# Fitting a minibinder to a JAB domain

How do you grip a surface that is partly oily and partly polar? This site combines a helix bearing aromatic side chains, loops with exposed backbone, and scattered charges. A binder must cover the oily parts while finding partners for the polar groups it takes away from water.

Our target is a JAB domain-containing protein from Anaerolinea, possibly just one domain of it: MRFPEDMVEQILNHMQGNLQEERCGLIGGVNGEAHLFLPITNILHSPTRFRMDASEQWQAFQTFEAQGLELMAIVHSHPNGPSVPSPTDLAEFAYPGVLYLIAAPTAEGWQLRGFWLDEGQIREEGLEISRNASS

We start from an 88-residue helical minibinder: SKKERKKLRKALKKLKKLRKIVKIYGKLSKALARNEGMIIMIIDTLEYVLNNPEIKNEKAMKFLERLANRQIDHVEKLIKKFEKKLKQ

Every structure and binding change here is a computational prediction, not an observation.

The binder's second and third helices face the target's helix around W58 and F61 and its loop around Y95. Each step mutates the working design, the best so far, and is judged against it. Mutations always refer to the binder.

## Step 1: N35D and M41L

In terms of binding the target, N35D with M41L is predicted to be far inferior to the starting design. N35, on helix 2, only grazes the target's loop, but M41 nestles against target L26, Q57 and F61. The variant has no reliable placement. Branched leucine may fit poorly where flexible methionine lies, or aspartate may repel target E92; we cannot separate the two.

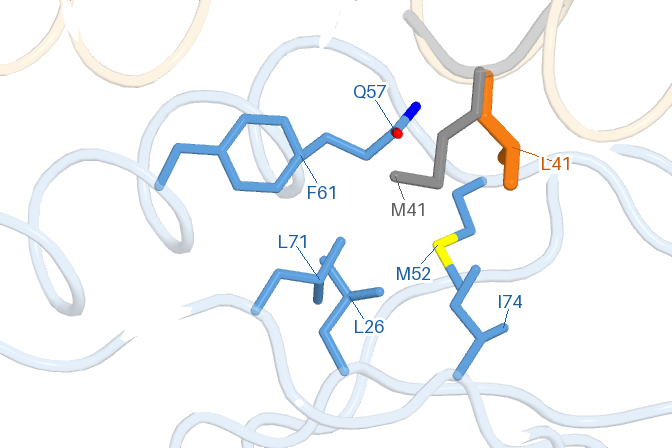
M41L near target L26, Q57 and F61, with the old side chain gray, the new one orange and target residues blue. Throughout, dashed lines are the polar contacts of just the one model drawn; the text counts only contacts that most of the models share.

## Step 2: N35F and T45W

If I had to sum up the prediction for N35F with T45W, it'd be "much worse." T45, also on helix 2, hydrogen-bonds to target Q57 and rests against W58 and F61. With both mutations, no dependable complex emerges. Tryptophan may be too big for threonine's space, though the new phenylalanine could also interfere.

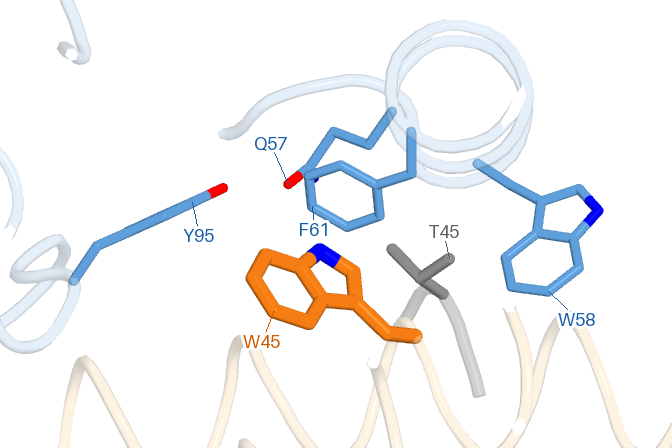
T45W beside target Q57, W58 and F61.

## Step 3: E36R

E36R leaves the binder about equally good in the model. The glutamate on helix 2 hardly reaches the target, while arginine forms a salt bridge with target E92. Meanwhile, binder R34 loses touch with target L90, and binder M41 with target L26. Those losses may offset the new bridge, and we keep E36.

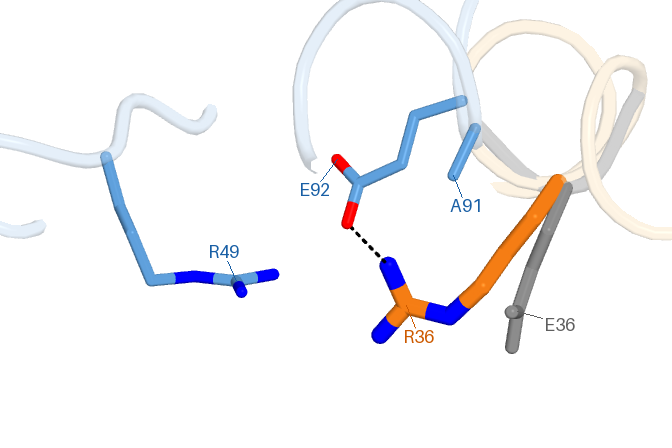
E36R with target R49, A91 and E92.

## Step 4: G37D and M38Y

The G37D, M38Y variant's predicted affinity drops sharply. Both original helix 2 residues make backbone hydrogen bonds with target E92, and M38 lies among target I74, F93 and Y95. The variant cannot be placed with confidence. Such a close approach may leave no room for a side chain at 37, or for a rigid ring at 38.

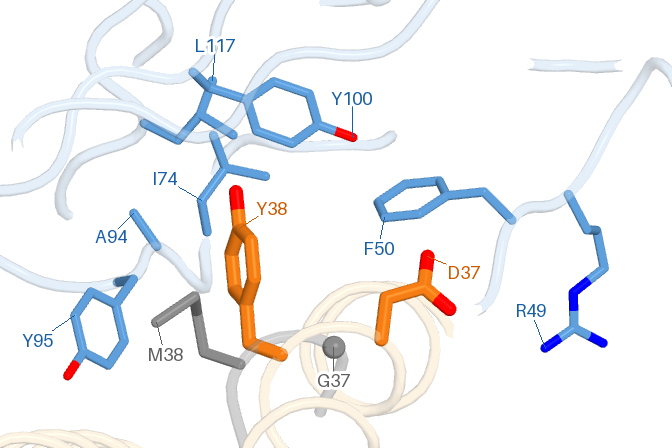
G37D and M38Y near target I74, A94, Y95 and Y100.

## Step 5: T45V and F63W

T45V with F63W is predicted to make the binder superior to the working design. Valine gives up threonine's hydrogen bond to target Q57 but keeps its shape, putting an oily surface against Q57, W58 and F61. On helix 3, tryptophan retains phenylalanine's contacts with target F61, F64 and E65, extends to E70 and L71, and hydrogen-bonds to the L69 backbone, something phenylalanine's ring cannot do.

Either mutation could supply the gain, which comes despite some lost contacts at binder R34 and M41. We carry both forward.

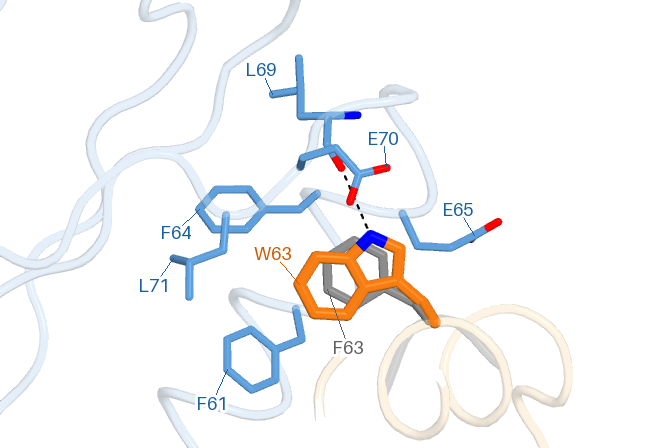
F63W among target F61, F64, E65 and L69 to L71.

## Step 6: Y48Q and A60R

My verdict on Y48Q with A60R, as computed, is "far worse." Y48 on helix 2 covers target A54, S55 and W58 and hydrogen-bonds to S55. A60 on helix 3 sits against target W58 and Q62. The model finds no convincing arrangement for the variant, perhaps because we remove a broad ring and put a long, charged chain in a small space.

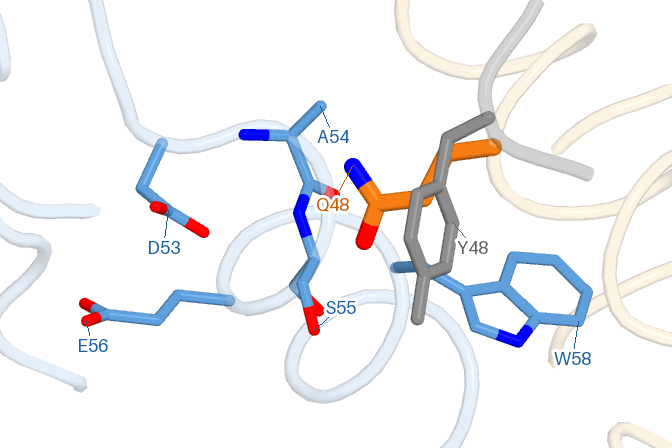
Y48Q near target A54, S55 and W58, with the variant laid onto the earlier design's pose.

## Step 7: D44S and L64I

D44S with L64I leaves us a weaker predicted binder. D44 on helix 2 forms a salt bridge with target R51, whereas short, neutral serine merely brushes A54 and Q57. On helix 3, isoleucine touches target W58 and F61 just as leucine does. The missing bridge is the likelier cause, though neither mutation is tested alone.

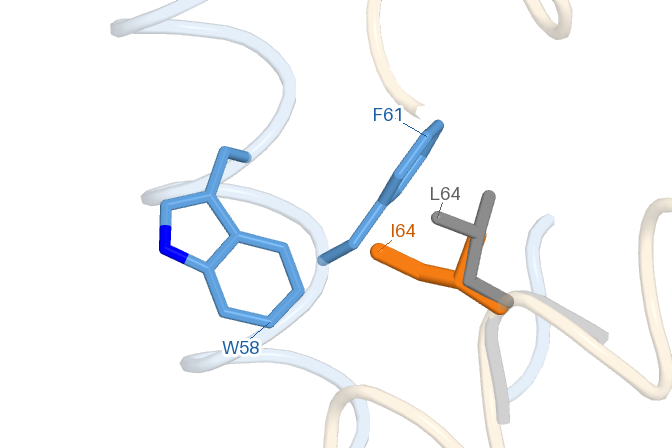
L64I against target W58 and F61.

## Step 8: V45Y and K59R

With V45Y and K59R, computed affinity falls steeply. V45 fits against target Q57, W58 and F61, and K59, on helix 3, leans on target E65. The variant has no trustworthy binding geometry. Since arginine preserves lysine's charge, I suspect the large ring at 45.

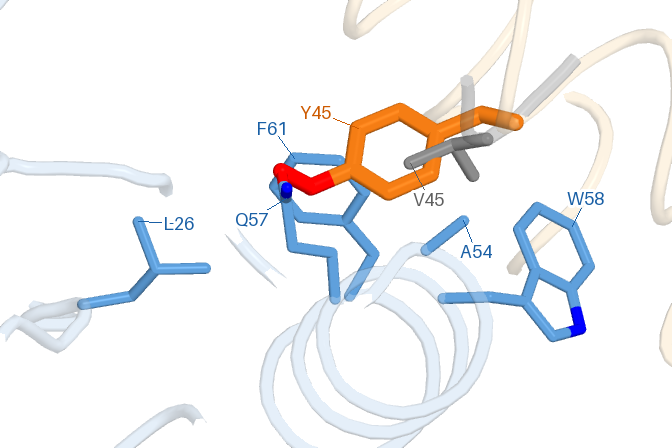
V45Y near target Q57, W58 and F61.

## Step 9: A60F and W63V

A60F with W63V is expected to bind far less well than the working design. The model cannot settle on a complex, and both mutations offer an explanation. Phenylalanine may crowd target W58 and Q62 where alanine fits, while valine can supply neither tryptophan's broad surface nor its hydrogen bond to the target's L69 backbone.

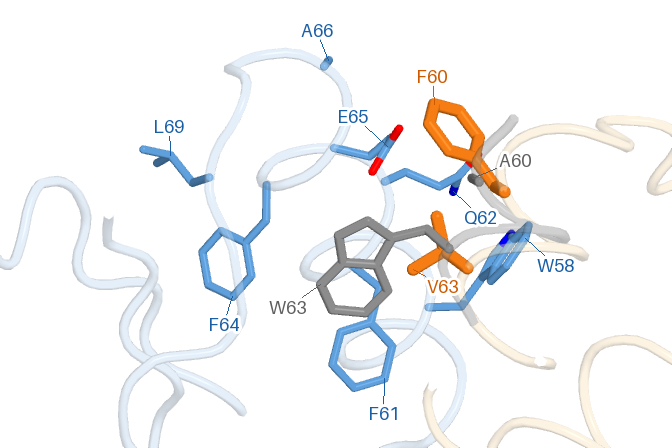
A60F and W63V along target W58, F61, Q62, F64 and L69.

## Step 10: V45W and A60P

For V45W with A60P, the forecast is "much worse." Both original residues are small and touch target W58, and the variant has no credible placement. Bulk at 45 is again a suspect, but proline, which lacks a backbone NH, could also distort helix 3.

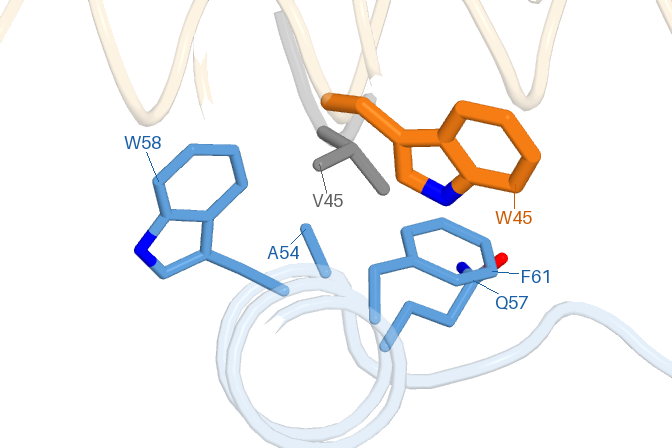
V45W beside target A54, Q57, W58 and F61.

## Step 11: L67Y and R70M

L67Y with R70M yields a weaker binder in the calculation. On helix 3, L67 touches target F61, L71 and Y95. Tyrosine adds hydrogen bonds to target E70 and the L71 backbone, but loses F61. Binder R70 rests on target Y95 and hydrogen-bonds to the P96 backbone; methionine scarcely reaches either.

Even with a new salt bridge from binder R66 to target E70, the added polar contacts apparently fail to repay these losses.

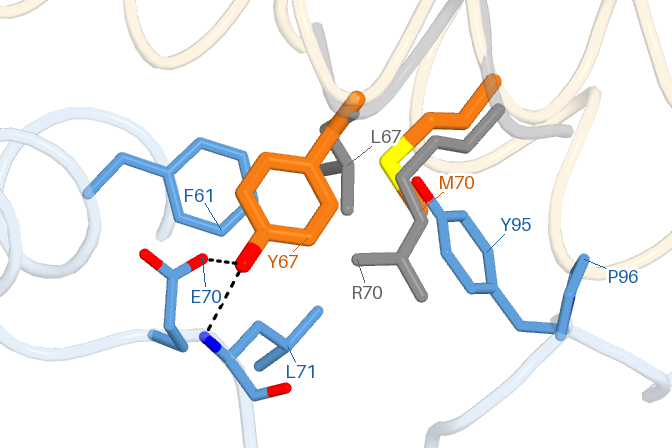
L67Y and R70M with target F61, E70, L71, Y95 and P96.

## Step 12: L67W and K81N

The L67W, K81N variant's predicted affinity decreases. Tryptophan keeps leucine's partners and adds a hydrogen bond to target Y95. Farther along helix 3, asparagine gives up K81's salt bridge with target E119 and finds no lasting replacement. That loss may explain the result, or the bulkier residue at 67 may fit less comfortably.

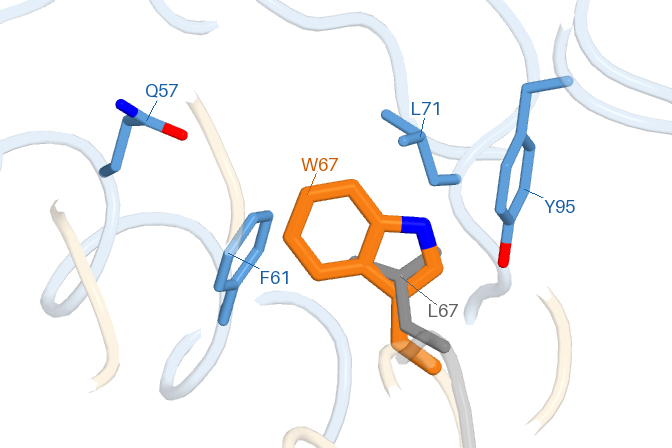
L67W among target Q57, F61, L71 and Y95.

## Step 13: L64V

For binding, L64V is predicted to be roughly on par with the working design. Valine is smaller but still reaches target W58 and F61, so this position seems to allow some variation among aliphatic side chains. That strengthens our suspicion of D44S in step 7. We keep L64.

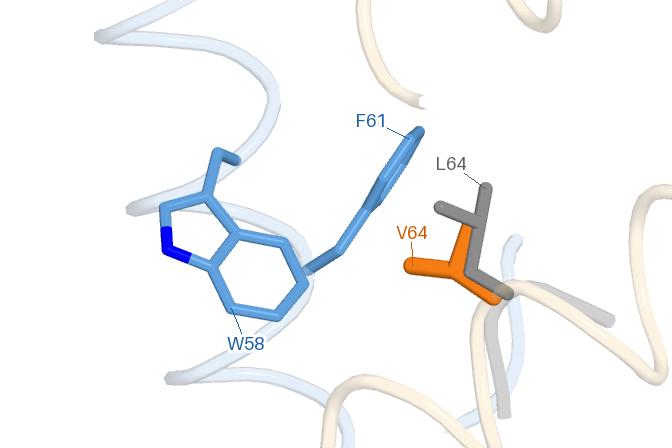
L64V against target W58 and F61.

## Step 14: R34Q and R70K

In a word, the prediction for R34Q with R70K is "better." At 34, on helix 2, the backbone hydrogen bonds to target F93 and A94 persist. Glutamine trades arginine's contact with target A91 for L117 and adds hydrogen bonds to the backbone of D118, G120 and Q121. Its amide can both donate and accept, which suits an exposed loop.

Lysine at 70 keeps the hydrogen bond to target P96 and now lies against that residue as well as Y95. Binder A31 also meets target E119. The mutations share the credit, and both go forward.

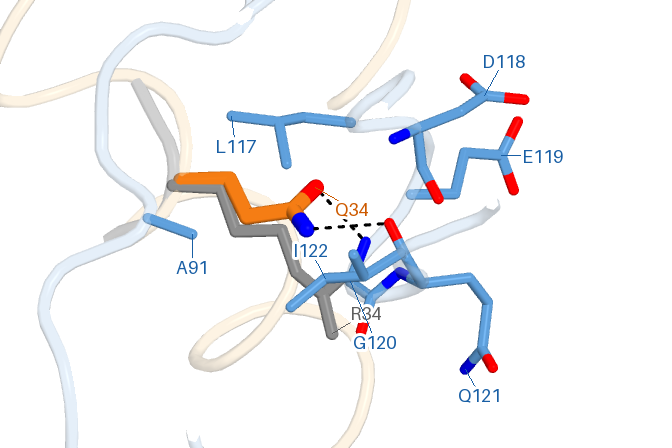
R34Q beside the target segment from L117 to I122.

## Step 15: L28E

L28E leaves the binder much stronger in the prediction. Yet neither leucine nor glutamate at this helix 1 position makes a steady target contact. Elsewhere, binder Q34 loses its hydrogen bond to target D118, and binder M38 its backbone bond to target E92.

The contacts do not explain this gain. An acidic residue might favor the fold of this lysine-rich binder, but that is conjecture. We carry E28 forward.

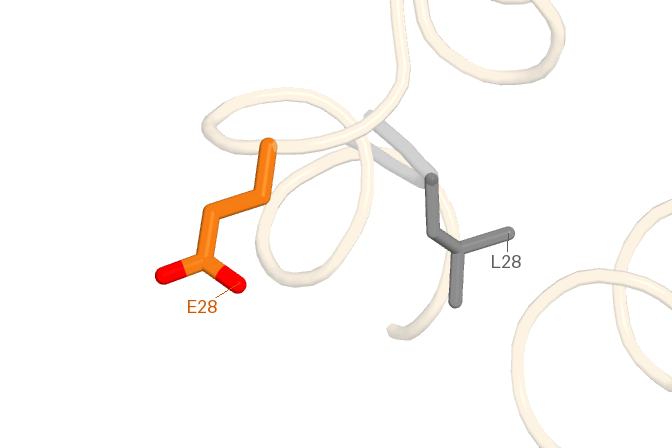
L28E, with the old binder laid onto the new pose and no target residue close enough to draw.

## Step 16: M38E

The M38E variant's modelled affinity declines. Methionine lies among target I74, F93 and Y95. Glutamate stays against the two rings, hydrogen-bonds to target Y100 and restores the backbone bond to E92, but loses I74. Binder Q34, M41 and K70 also shed contacts. Putting a charge in this oily hollow probably costs more than the hydrogen bonds return.

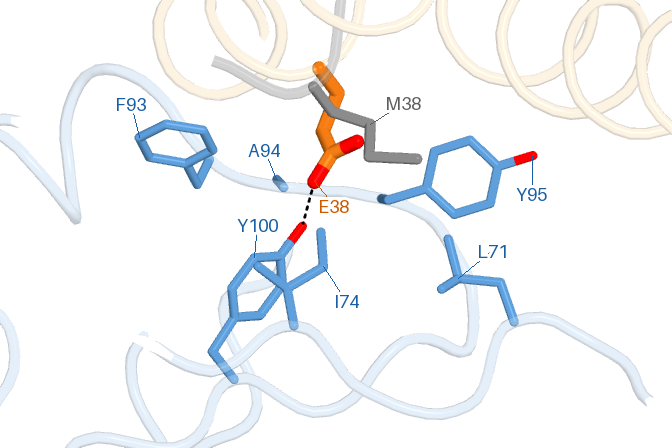
M38E among target I74, F93, Y95 and Y100.

## Step 17: V45L and L64H

V45L with L64H is predicted to be far inferior to the working design. Both residues keep their target partners, including W58 and F61, although binder L67 loses target L71 and binder M41 gains target M52. These shifts hardly explain so large a drop. Leucine may be too long at 45, or histidine too polar at 64.

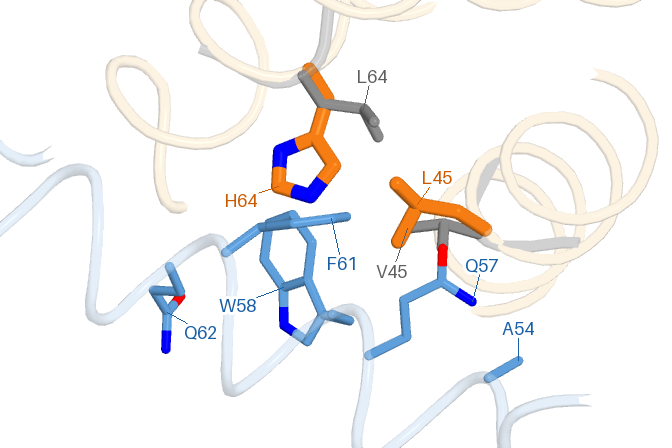
V45L and L64H beside target Q57, W58 and F61.

## What this target wants

The best design comes from step 15 and carries L28E, R34Q, T45V, F63W and R70K. It is predicted to bind far better than the start, with a confidently modelled interface.

Its sequence is: SKKERKKLRKALKKLKKLRKIVKIYGKESKALAQNEGMIIMIIDVLEYVLNNPEIKNEKAMKWLERLANKQIDHVEKLIKKFEKKLKQ

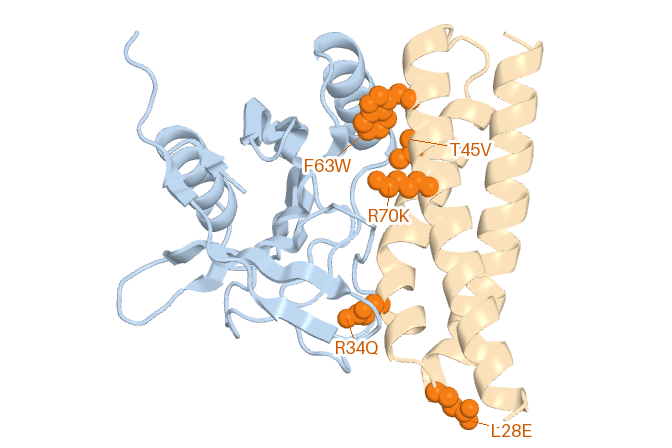
The final complex, with the target pale blue, the binder pale orange and the side chains that differ from the start as orange spheres.

The predictions favor a closely fitted oily center. Around target W58 and F61, that means binder M41, a compact valine at 45, tyrosine at 48, alanine at 60, tryptophan at 63, and leucine or valine at 64. Beside target Y95, they favor methionine at 38 and leucine at 67, with glycine at 37 allowing a close approach to the loop.

Around that center, they favor polar groups with definite partners: binder Q34 and K70 for the target's backbone, D44 for target R51, and K81 for target E119. They also favor glutamate at 28, for reasons the interface does not reveal.

The predictions argue against bulk at 37, 45 or 60, charge at 38, shrinking the rings at 48 and 63, and trading oily contacts for extra hydrogen bonds. Most of these preferences come from paired mutations, so treat them as inferences; only those at 28 and 38, and the tolerance at 64, have support from single changes.